A proline near the start of a helix lies at the heart of this site on methylmalonyl-CoA epimerase from Gemmatimonadota, among arginines, acidic residues and hydrophobic patches. All structures and binding effects described here are computed, not measured.

Target sequence: MSERTLDHVGIAVPSLDEAIATWAALTEGPAAGRETVLDQGVEVVFVGSGHGRVELLAPTRADSPIARFLDRRGPGLHHLCYRVPDLRSALAAHASAGFELIDLEPRRGTHDHLVAFLHPRTSGGVLVELLEKRDRTVSAI

Starting minibinder: SKKEIAKKLLDQGKYDEMADYVIKNKLSNEMIVSVILSSDKDKKKAIDAFKKRGKNTKFIEYYLN

Backbone model:
């Protein structure tokens, strides 16, 4: 059984523009993949590449879940994301092992990847995202 | 919009009707958090209305509690 790959670290920030400069300096990598997710009231961008990259998350409106997170906890670590080959199987195994699932079913994330969150209560106080990578051409048809 | 309809029901204090609408129309958990945050109504009552209907509220509670 091979160990999981870290896909990214999610960082909640008040504004992407200021945070990009900070994280470009820290990762020594470029910003890429800026995207607005209107129904979640969030904009995101990756800074850096490979397994050390960060995903910056900033609210686009006051009623965004990310705005609430910032209000209660301030800027900082939001989640860790690990890649899994089969998200449904991973969720079933983790539920059986006593992990508390936030998302009971895979749901679509950015770039049409499948994602689901584990609750930090059973993952050491850290919000953990599991991600199954998908080929974009599969979602186009 | 579905968000606006759910918000209107919640703003009228119609917790059960809001929960029924949200579940029937499959609003995302992020949207549900936004509906509740945009209203001055009781968050616990809104969450309890979902719990009474068997909805998993862990995402919503993580952001609202």
């Amino acid at each position: 059984m091979s160990e999981r790959t870290l896909d990214h670290v999610g960082i909640a920030v008040p504004s992407l523009d200021e945070a990009i400069a900070t994280w470009a300096a820290l990762t020594e990598g470029p910003a890429a993949g800026r995207e607005t997710v209107l129904d979640q009231g969030v904009e995101v961008v990756f800074v850096g590449s490979g397994h050390g990259r960060v995903e910056l998350l900033a609210p686009t409106r006051a009623d965004s879940p990310i705005a609430r997170f910032l209000d209660r906890r301030g800027p900082g670590l939001h989640h860790l994301c690990y890649r899994v080959p089969d998200l449904r199987s991973a969720l079933a195994a983790h539920a059986s092992a006593g992990f508390e699932l936030i998302d009971l079913e895979p749901r679509r994330g950015t770039h049409d990847h499948l994602v689901a969150f584990l609750h930090p209560r059973t993952s050491g106080g850290v919000l953990v995202e599991l991600l199954e990578k998908r080929d974009r051409t599969v979602s186009a048809i | 919009s579905k968000k606006e309809i759910a918000k209107k029901l919640l703003d009228q204090g119609k917790y059960d009707e809001m929960a029924d609408y949200v579940i029937k129309n499959k609003l995302s958990n992020e949207m549900i958090v936004s509906v509740i945050l945009s209203s001055d109504k009781d968050k616990k009552k809104a969450i309890d209305a979902f719990k009474k209907r068997g909805k998993n509220t862990k995402f919503i509670e993580y952001y609202l509690n």

That proline, target P65, meets helices 3 and 5 of the 65-residue binder. Each step makes substitutions in the template, the best design so far, and they carry forward only if the variant is predicted to bind more strongly.

## Step 1: E30→D, K58→S and F59→M

Binder E30 rests against target Q40 and P65 and forms a salt bridge with R107. Binder K58 pairs with target E100, and both K58 and F59 lean on target I102. The variant is expected to be a much weaker binder. It has no reliable pose, possibly because the shorter side chains cannot reach their charged partners, though the three effects cannot be separated.

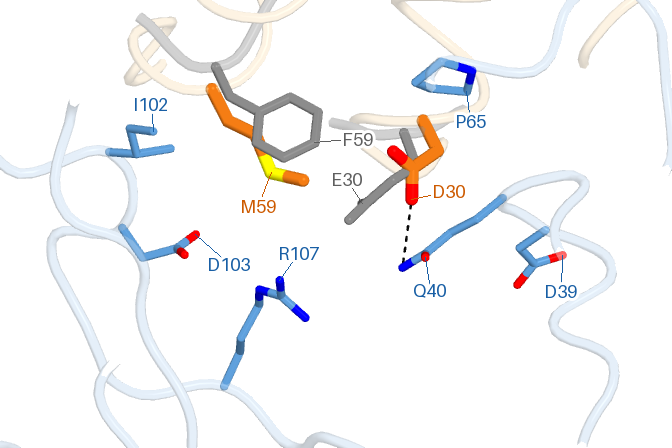
E30→D and F59→M near target Q40, P65, I102 and R107, with old side chains gray, new ones orange and target residues blue. The close-ups each come from a single predicted structure, whose polar contacts are dashed; the description keeps to bonds found in a majority of the models.

## Step 2: Y62→Q

Binder Y62, on helix 5, lies against target R73, P120 and L127. With glutamine here, a far weaker binder is expected, and no convincing complex emerges. A flexible amide probably cannot replace the broad ring over proline and leucine.

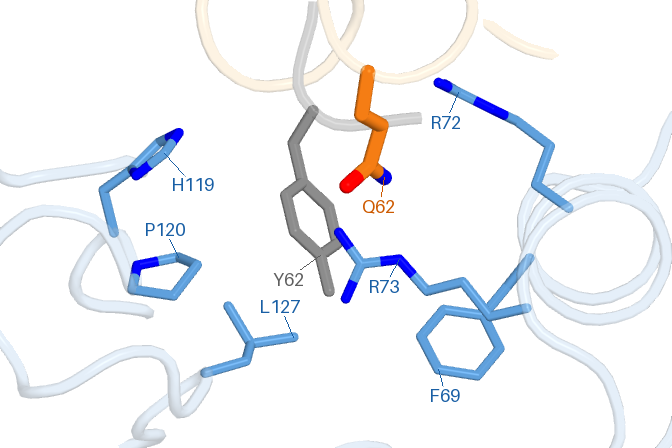
Y62→Q laid onto the template's pose, near target R73, P120 and L127.

## Step 3: L37→E and L64→E

Binder L37 touches target D63 and R68, while binder L64 hydrogen-bonds to R68 through its backbone. The pair is expected to give a much weaker binder, whose placement is uncertain. Acids might seem to suit nearby arginines, but E37 could repel target D63, and both substitutions remove hydrophobic surface.

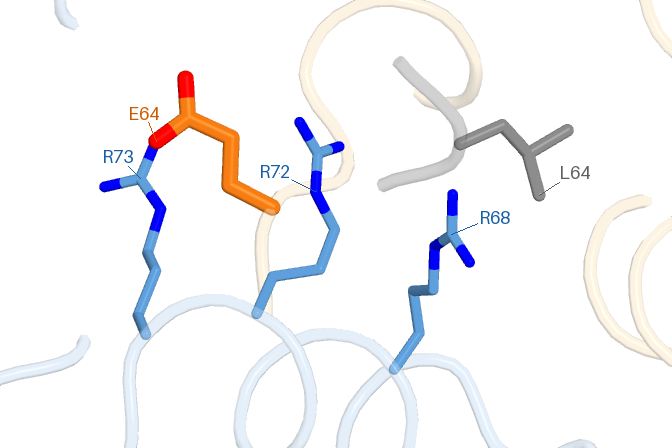
L64→E overlaid on the template's pose, beside target R68, R72 and R73.

## Step 4: D40→K

Binder D40 sits in a loop without lasting target contact. Reversing its charge leaves predicted binding about the same, so the template keeps aspartate. Lysine finds no steady partner either, which likely explains the indifference.

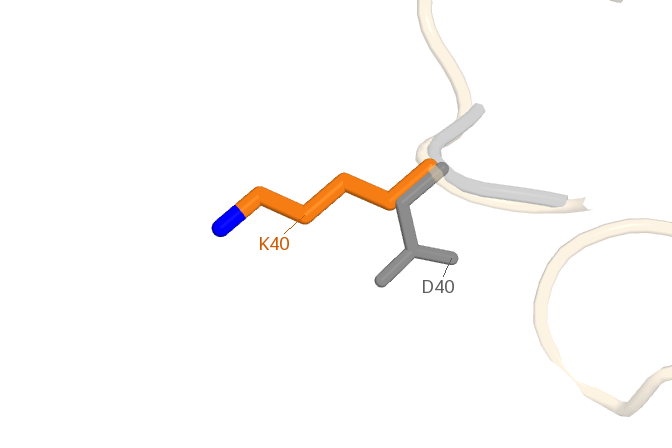
D40→K, with no target residue close enough to draw.

## Step 5: N56→V and L64→D

The binder's loop residue N56 touches target L104, and the L64 backbone bonds to target R68. This variant is expected to be a far weaker binder and cannot be placed with confidence. Valine may distort the loop, or aspartate, a poor helix former, may fray helix 5.

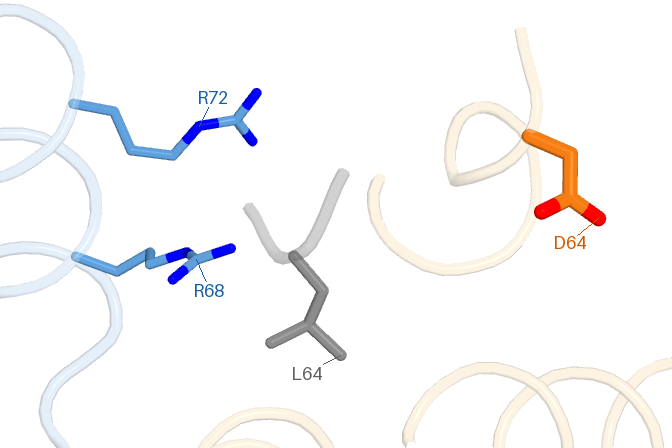
L64→D on the template's pose, near target R68 and R72.

## Step 6: F59→L

Binder F59 sets its ring against target I102. The leucine variant is expected to be a stronger binder and becomes the template. L59 keeps that contact, while binder N56 trades its packing against target L104 for a hydrogen bond to the I102 backbone. A smaller side chain that remains hydrophobic may let the neighboring loop settle more favorably.

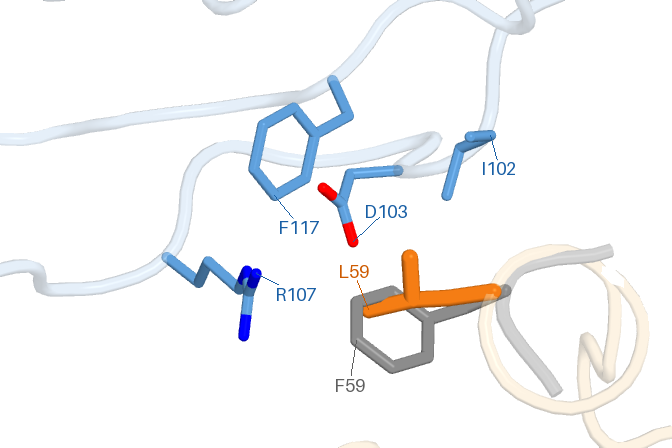
F59→L beside target I102, D103, R107 and F117.

## Step 7: S34→Y

Binder S34, on helix 3, nestles against target D63 and hydrogen-bonds to its backbone. Tyrosine is expected to make a much weaker binder, with no dependable pose. It also has a hydroxyl, but its ring probably crowds the loop and holds that group too far out.

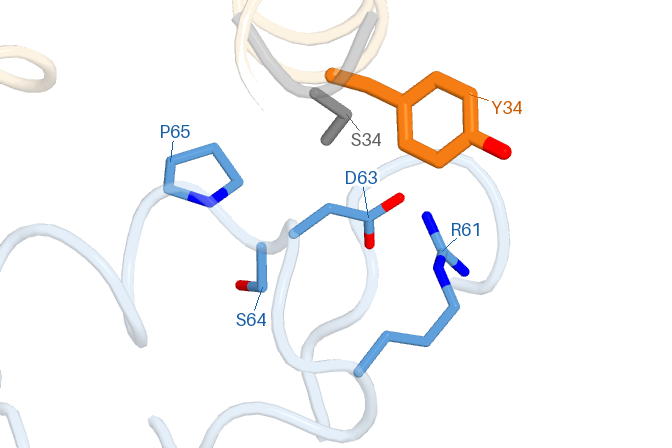
S34→Y near target R61, D63, S64 and P65.

## Step 8: E30→N, S38→L and L59→G

Binder E30 pairs with target R107, S38 touches target D63, and L59 covers target I102. The prediction is a far weaker binder with an unresolved binding mode. Lost charge, added bulk beside an aspartate and a helix-loosening glycine could each contribute.

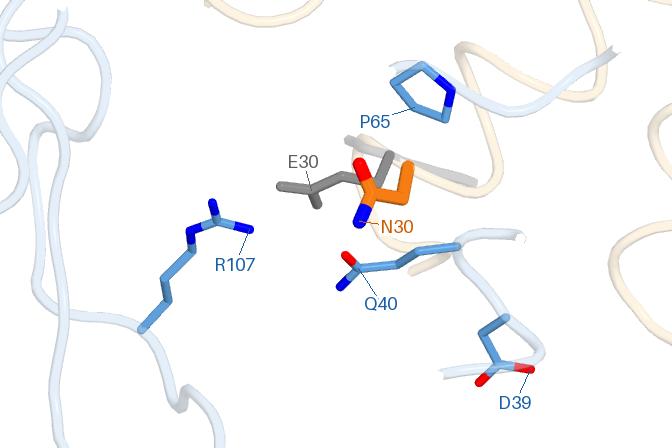
E30→N superimposed on the template's pose, near target Q40, P65 and R107.

## Step 9: S38→R, Y62→F and Y63→W

Binder S38 meets target D63, and Y62 now hydrogen-bonds to target R73. Binder Y63 lies on target P65 and hydrogen-bonds to H78. A much weaker binder is expected, and its contacts cannot be assigned. Both aromatic substitutions remove a hydroxyl, while tryptophan and arginine may need more room than is available.

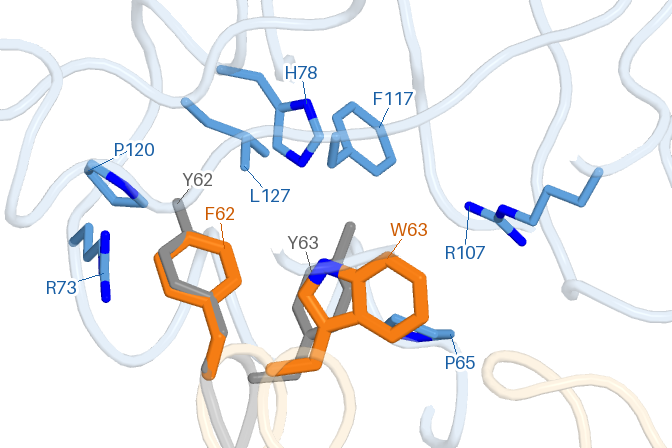
Y63→W and Y62→F on the template's pose, among target P65, R73, H78 and P120.

## Step 10: K58→H

Binder K58 forms a salt bridge with target E100 and lies along I102. This substitution alone is expected to yield a far weaker binder, without a settled pose. Histidine is shorter and mostly neutral, so it likely replaces neither the charged tip of lysine nor its hydrocarbon stem.

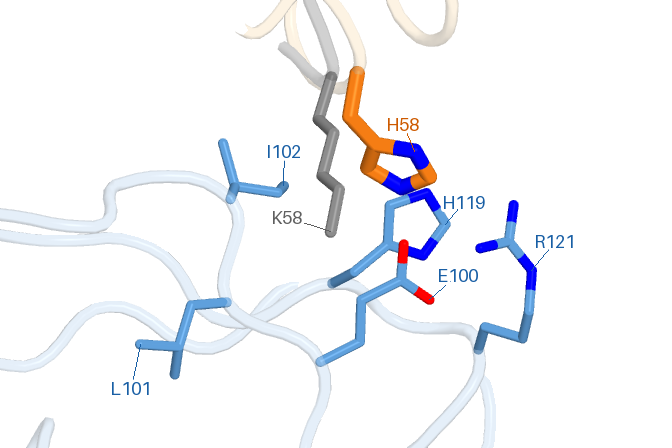
K58→H laid onto the template's pose, near target E100, I102 and H119.

## Step 11: M31→L and N65→L

Binder M31 touches target D39, and the terminal N65 bonds through its backbone to target R72. The result is expected to be a stronger binder, so both leucines join the template. Those contacts persist, the binder's Y63 backbone gains a bond to target R72, and Y62 loses its bond to target R73. Leucine may steady the helical structure, although neither substitution can take the credit alone.

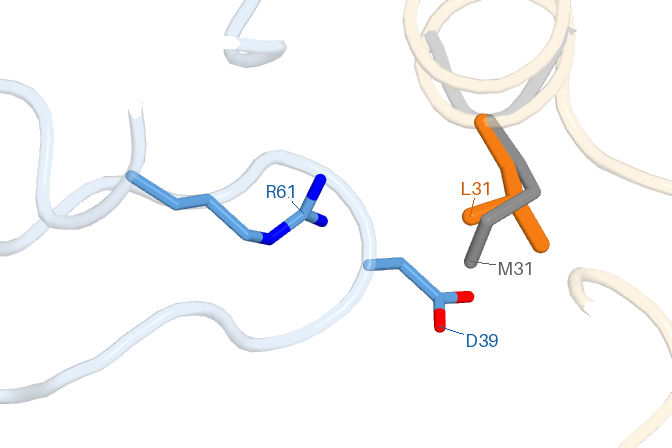
M31→L beside target D39 and R61.

## Step 12: K3→M

On helix 1, binder K3 pairs with target D63 but also approaches the positively charged R61. The variant is expected to bind about equally well, and the template stands. Methionine only grazes D63, and binder Y62 regains its bond to target R73. Removing an attraction and a repulsion together may roughly cancel out.

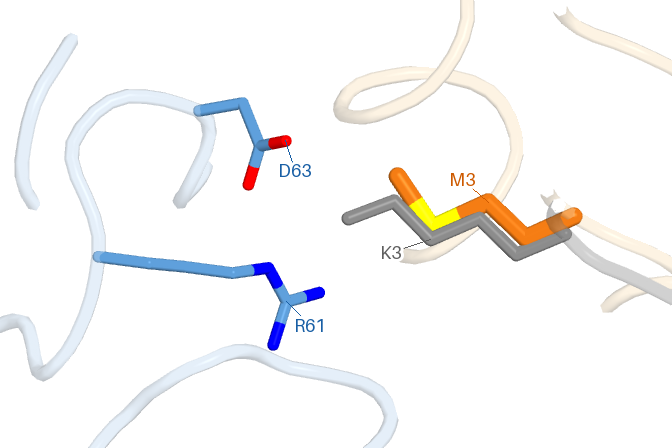
K3→M near target R61 and D63.

## Step 13: Y63→Q and L64→E

Binder Y63 meets target P65 and H78 with its side chain, and R68 and R72 with its backbone. Binder L64 also bonds to R68. Replacing both is expected to produce a much weaker binder. No trustworthy pose results, perhaps because these side chains help hold the backbone where the arginines can reach it.

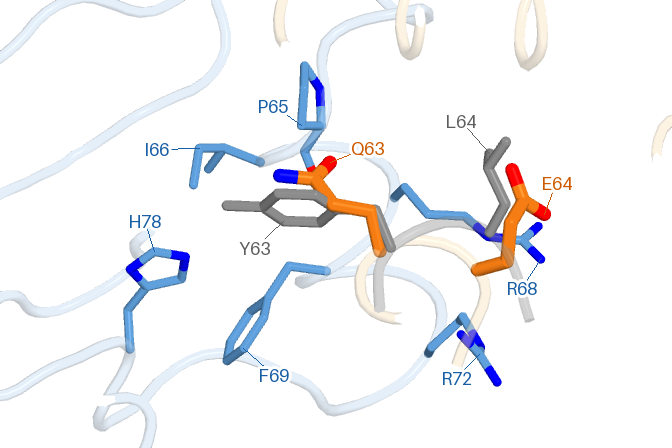
Y63→Q and L64→E overlaid on the template's pose, near target P65, R68, R72 and H78.

## Step 14: K3→M, V22→A and N29→P

Binder K3 lies by target R61 and D63, V22 on helix 2 has no steady target partner, and N29 brushes target D103. This combination is expected to be a stronger binder and becomes the template.

M3 lightly touches target R61 and D63, P29 skims target R107, and A22 stays out of contact. Binder Y62 again bonds to target R73, but that also happens with K3→M alone, without benefit. The contacts do not explain the gain, though proline may help organize the start of helix 3.

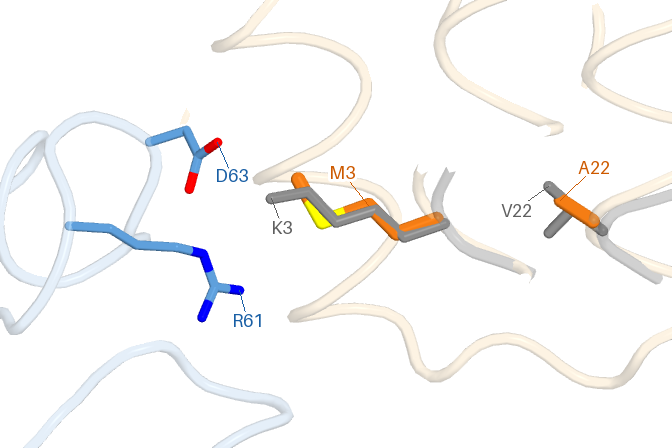
K3→M and V22→A, with target R61 and D63.

## Step 15: N56→H

Binder N56 hydrogen-bonds to the backbone of target I102. With histidine, the design is expected to be a far weaker binder. H56 makes no lasting contact, and binder K58 comes near the like-charged target R121. Losing the backbone bond probably outweighs the new packing of binder P29 on target R107 and K58 on target E100.

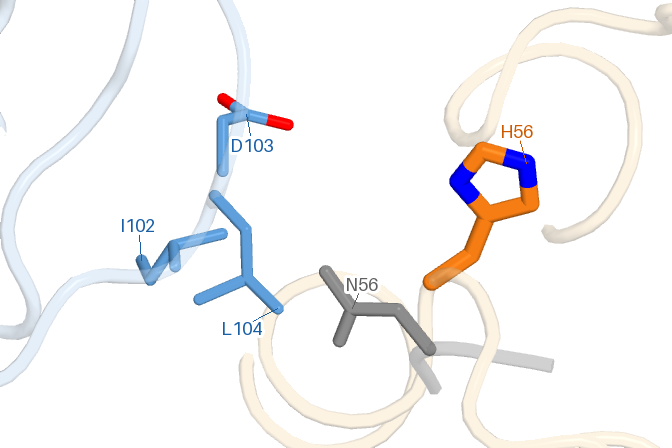
N56→H beside target I102, D103 and L104.

## Step 16: K58→F and Y63→M

Binder K58 engages target E100 and I102, while Y63 spans target P65 and H78. A much weaker binder is predicted, with no clear docking position. Both replacements can offer hydrophobic packing, but the missing salt bridge and hydroxyl may be too costly.

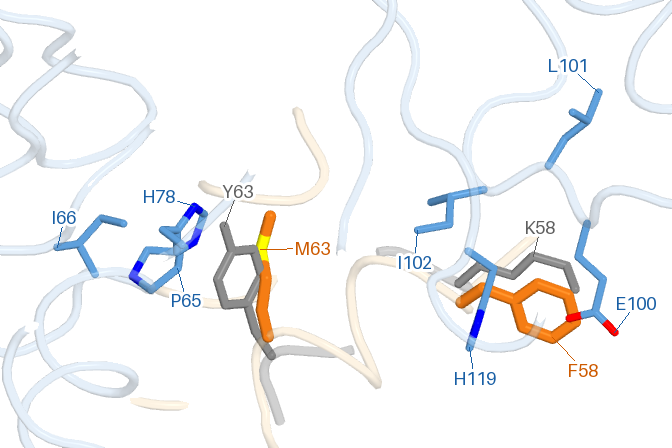
Y63→M and K58→F near target P65, H78, E100 and I102.

## Step 17: K43→R, Y63→W and L64→H

Binder K43, on helix 4, sits near the like-charged target R68, which bonds to the backbones of binder Y63 and L64. The variant is expected to be a far weaker binder, and its pose is unreliable. Arginine would keep the repulsion, tryptophan may fit poorly by target P65 and H78, and histidine may loosen the helix end.

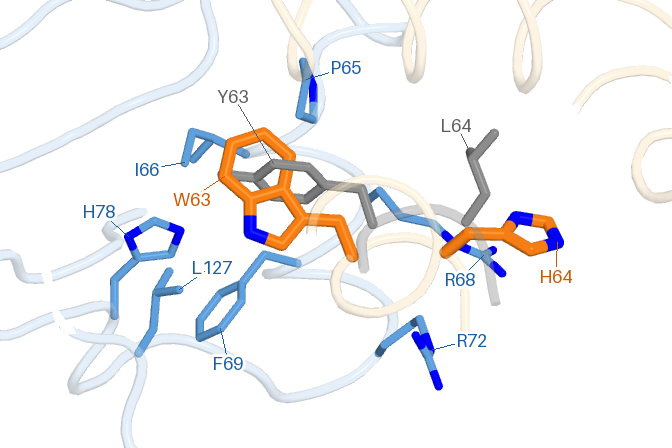
Y63→W and L64→H among target P65, R68, R72 and H78.

## Step 18: E30→S and L59→Q

Binder E30 reaches target Q40, P65 and R107, and L59 rests on target I102. These substitutions are expected to leave a much weaker binder with no well-defined complex. Plausibly, serine forfeits the salt bridge while glutamine puts a polar group on a hydrophobic patch.

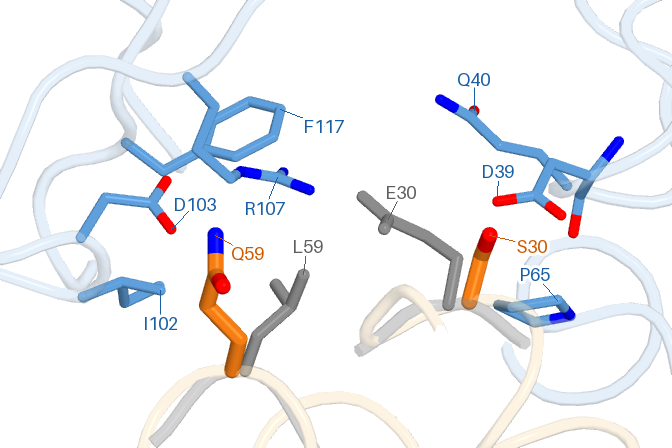
E30→S and L59→Q on the template's pose, near target Q40, P65, I102 and R107.

## What the target wants

The best design is the template from step 14, carrying K3→M, V22→A, N29→P, M31→L, F59→L and N65→L. It is expected to be a much stronger binder than the starting design, and its interface is modelled with confidence.

Final sequence: SKMEIAKKLLDQGKYDEMADYAIKNKLSPELIVSVILSSDKDKKKAIDAFKKRGKNTKLIEYYLL

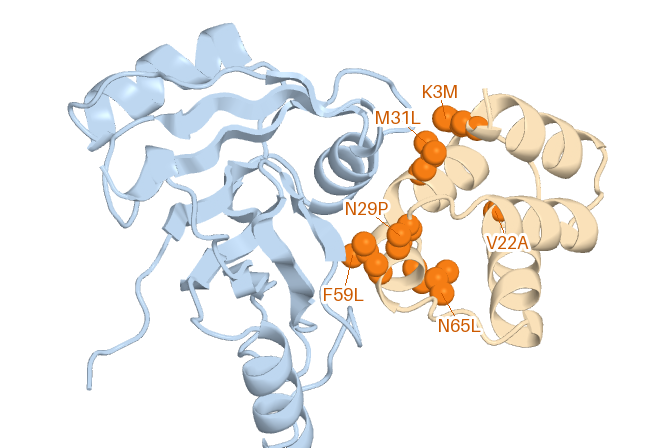
The final complex, with the target pale blue, the binder pale orange and the substituted side chains as orange spheres.

In and before binder helix 5, the predictions favor hydrophobic packing combined with well-placed polar groups. Single substitutions support asparagine at 56 for the target's I102 backbone, lysine at 58 for E100, leucine over phenylalanine at 59 against I102, and tyrosine at 62 over P120 and L127. Tyrosine at 63 appears to suit target P65 and H78, though it is only ever changed alongside other residues. The backbone of binder residues 63 to 65 engages target R68 and R72.

On helix 3, the predictions favor a small hydrogen-bonding residue at 34 against target D63 and, less certainly, glutamate at 30 for target R107, with leucines at 31 and 37. They disfavor a bulky ring at 34, histidine at 56 or 58, and glutamine at 62. Combined substitutions also caution against shortening binder E30, replacing Y63 or making position 64 acidic, even with target arginines close by.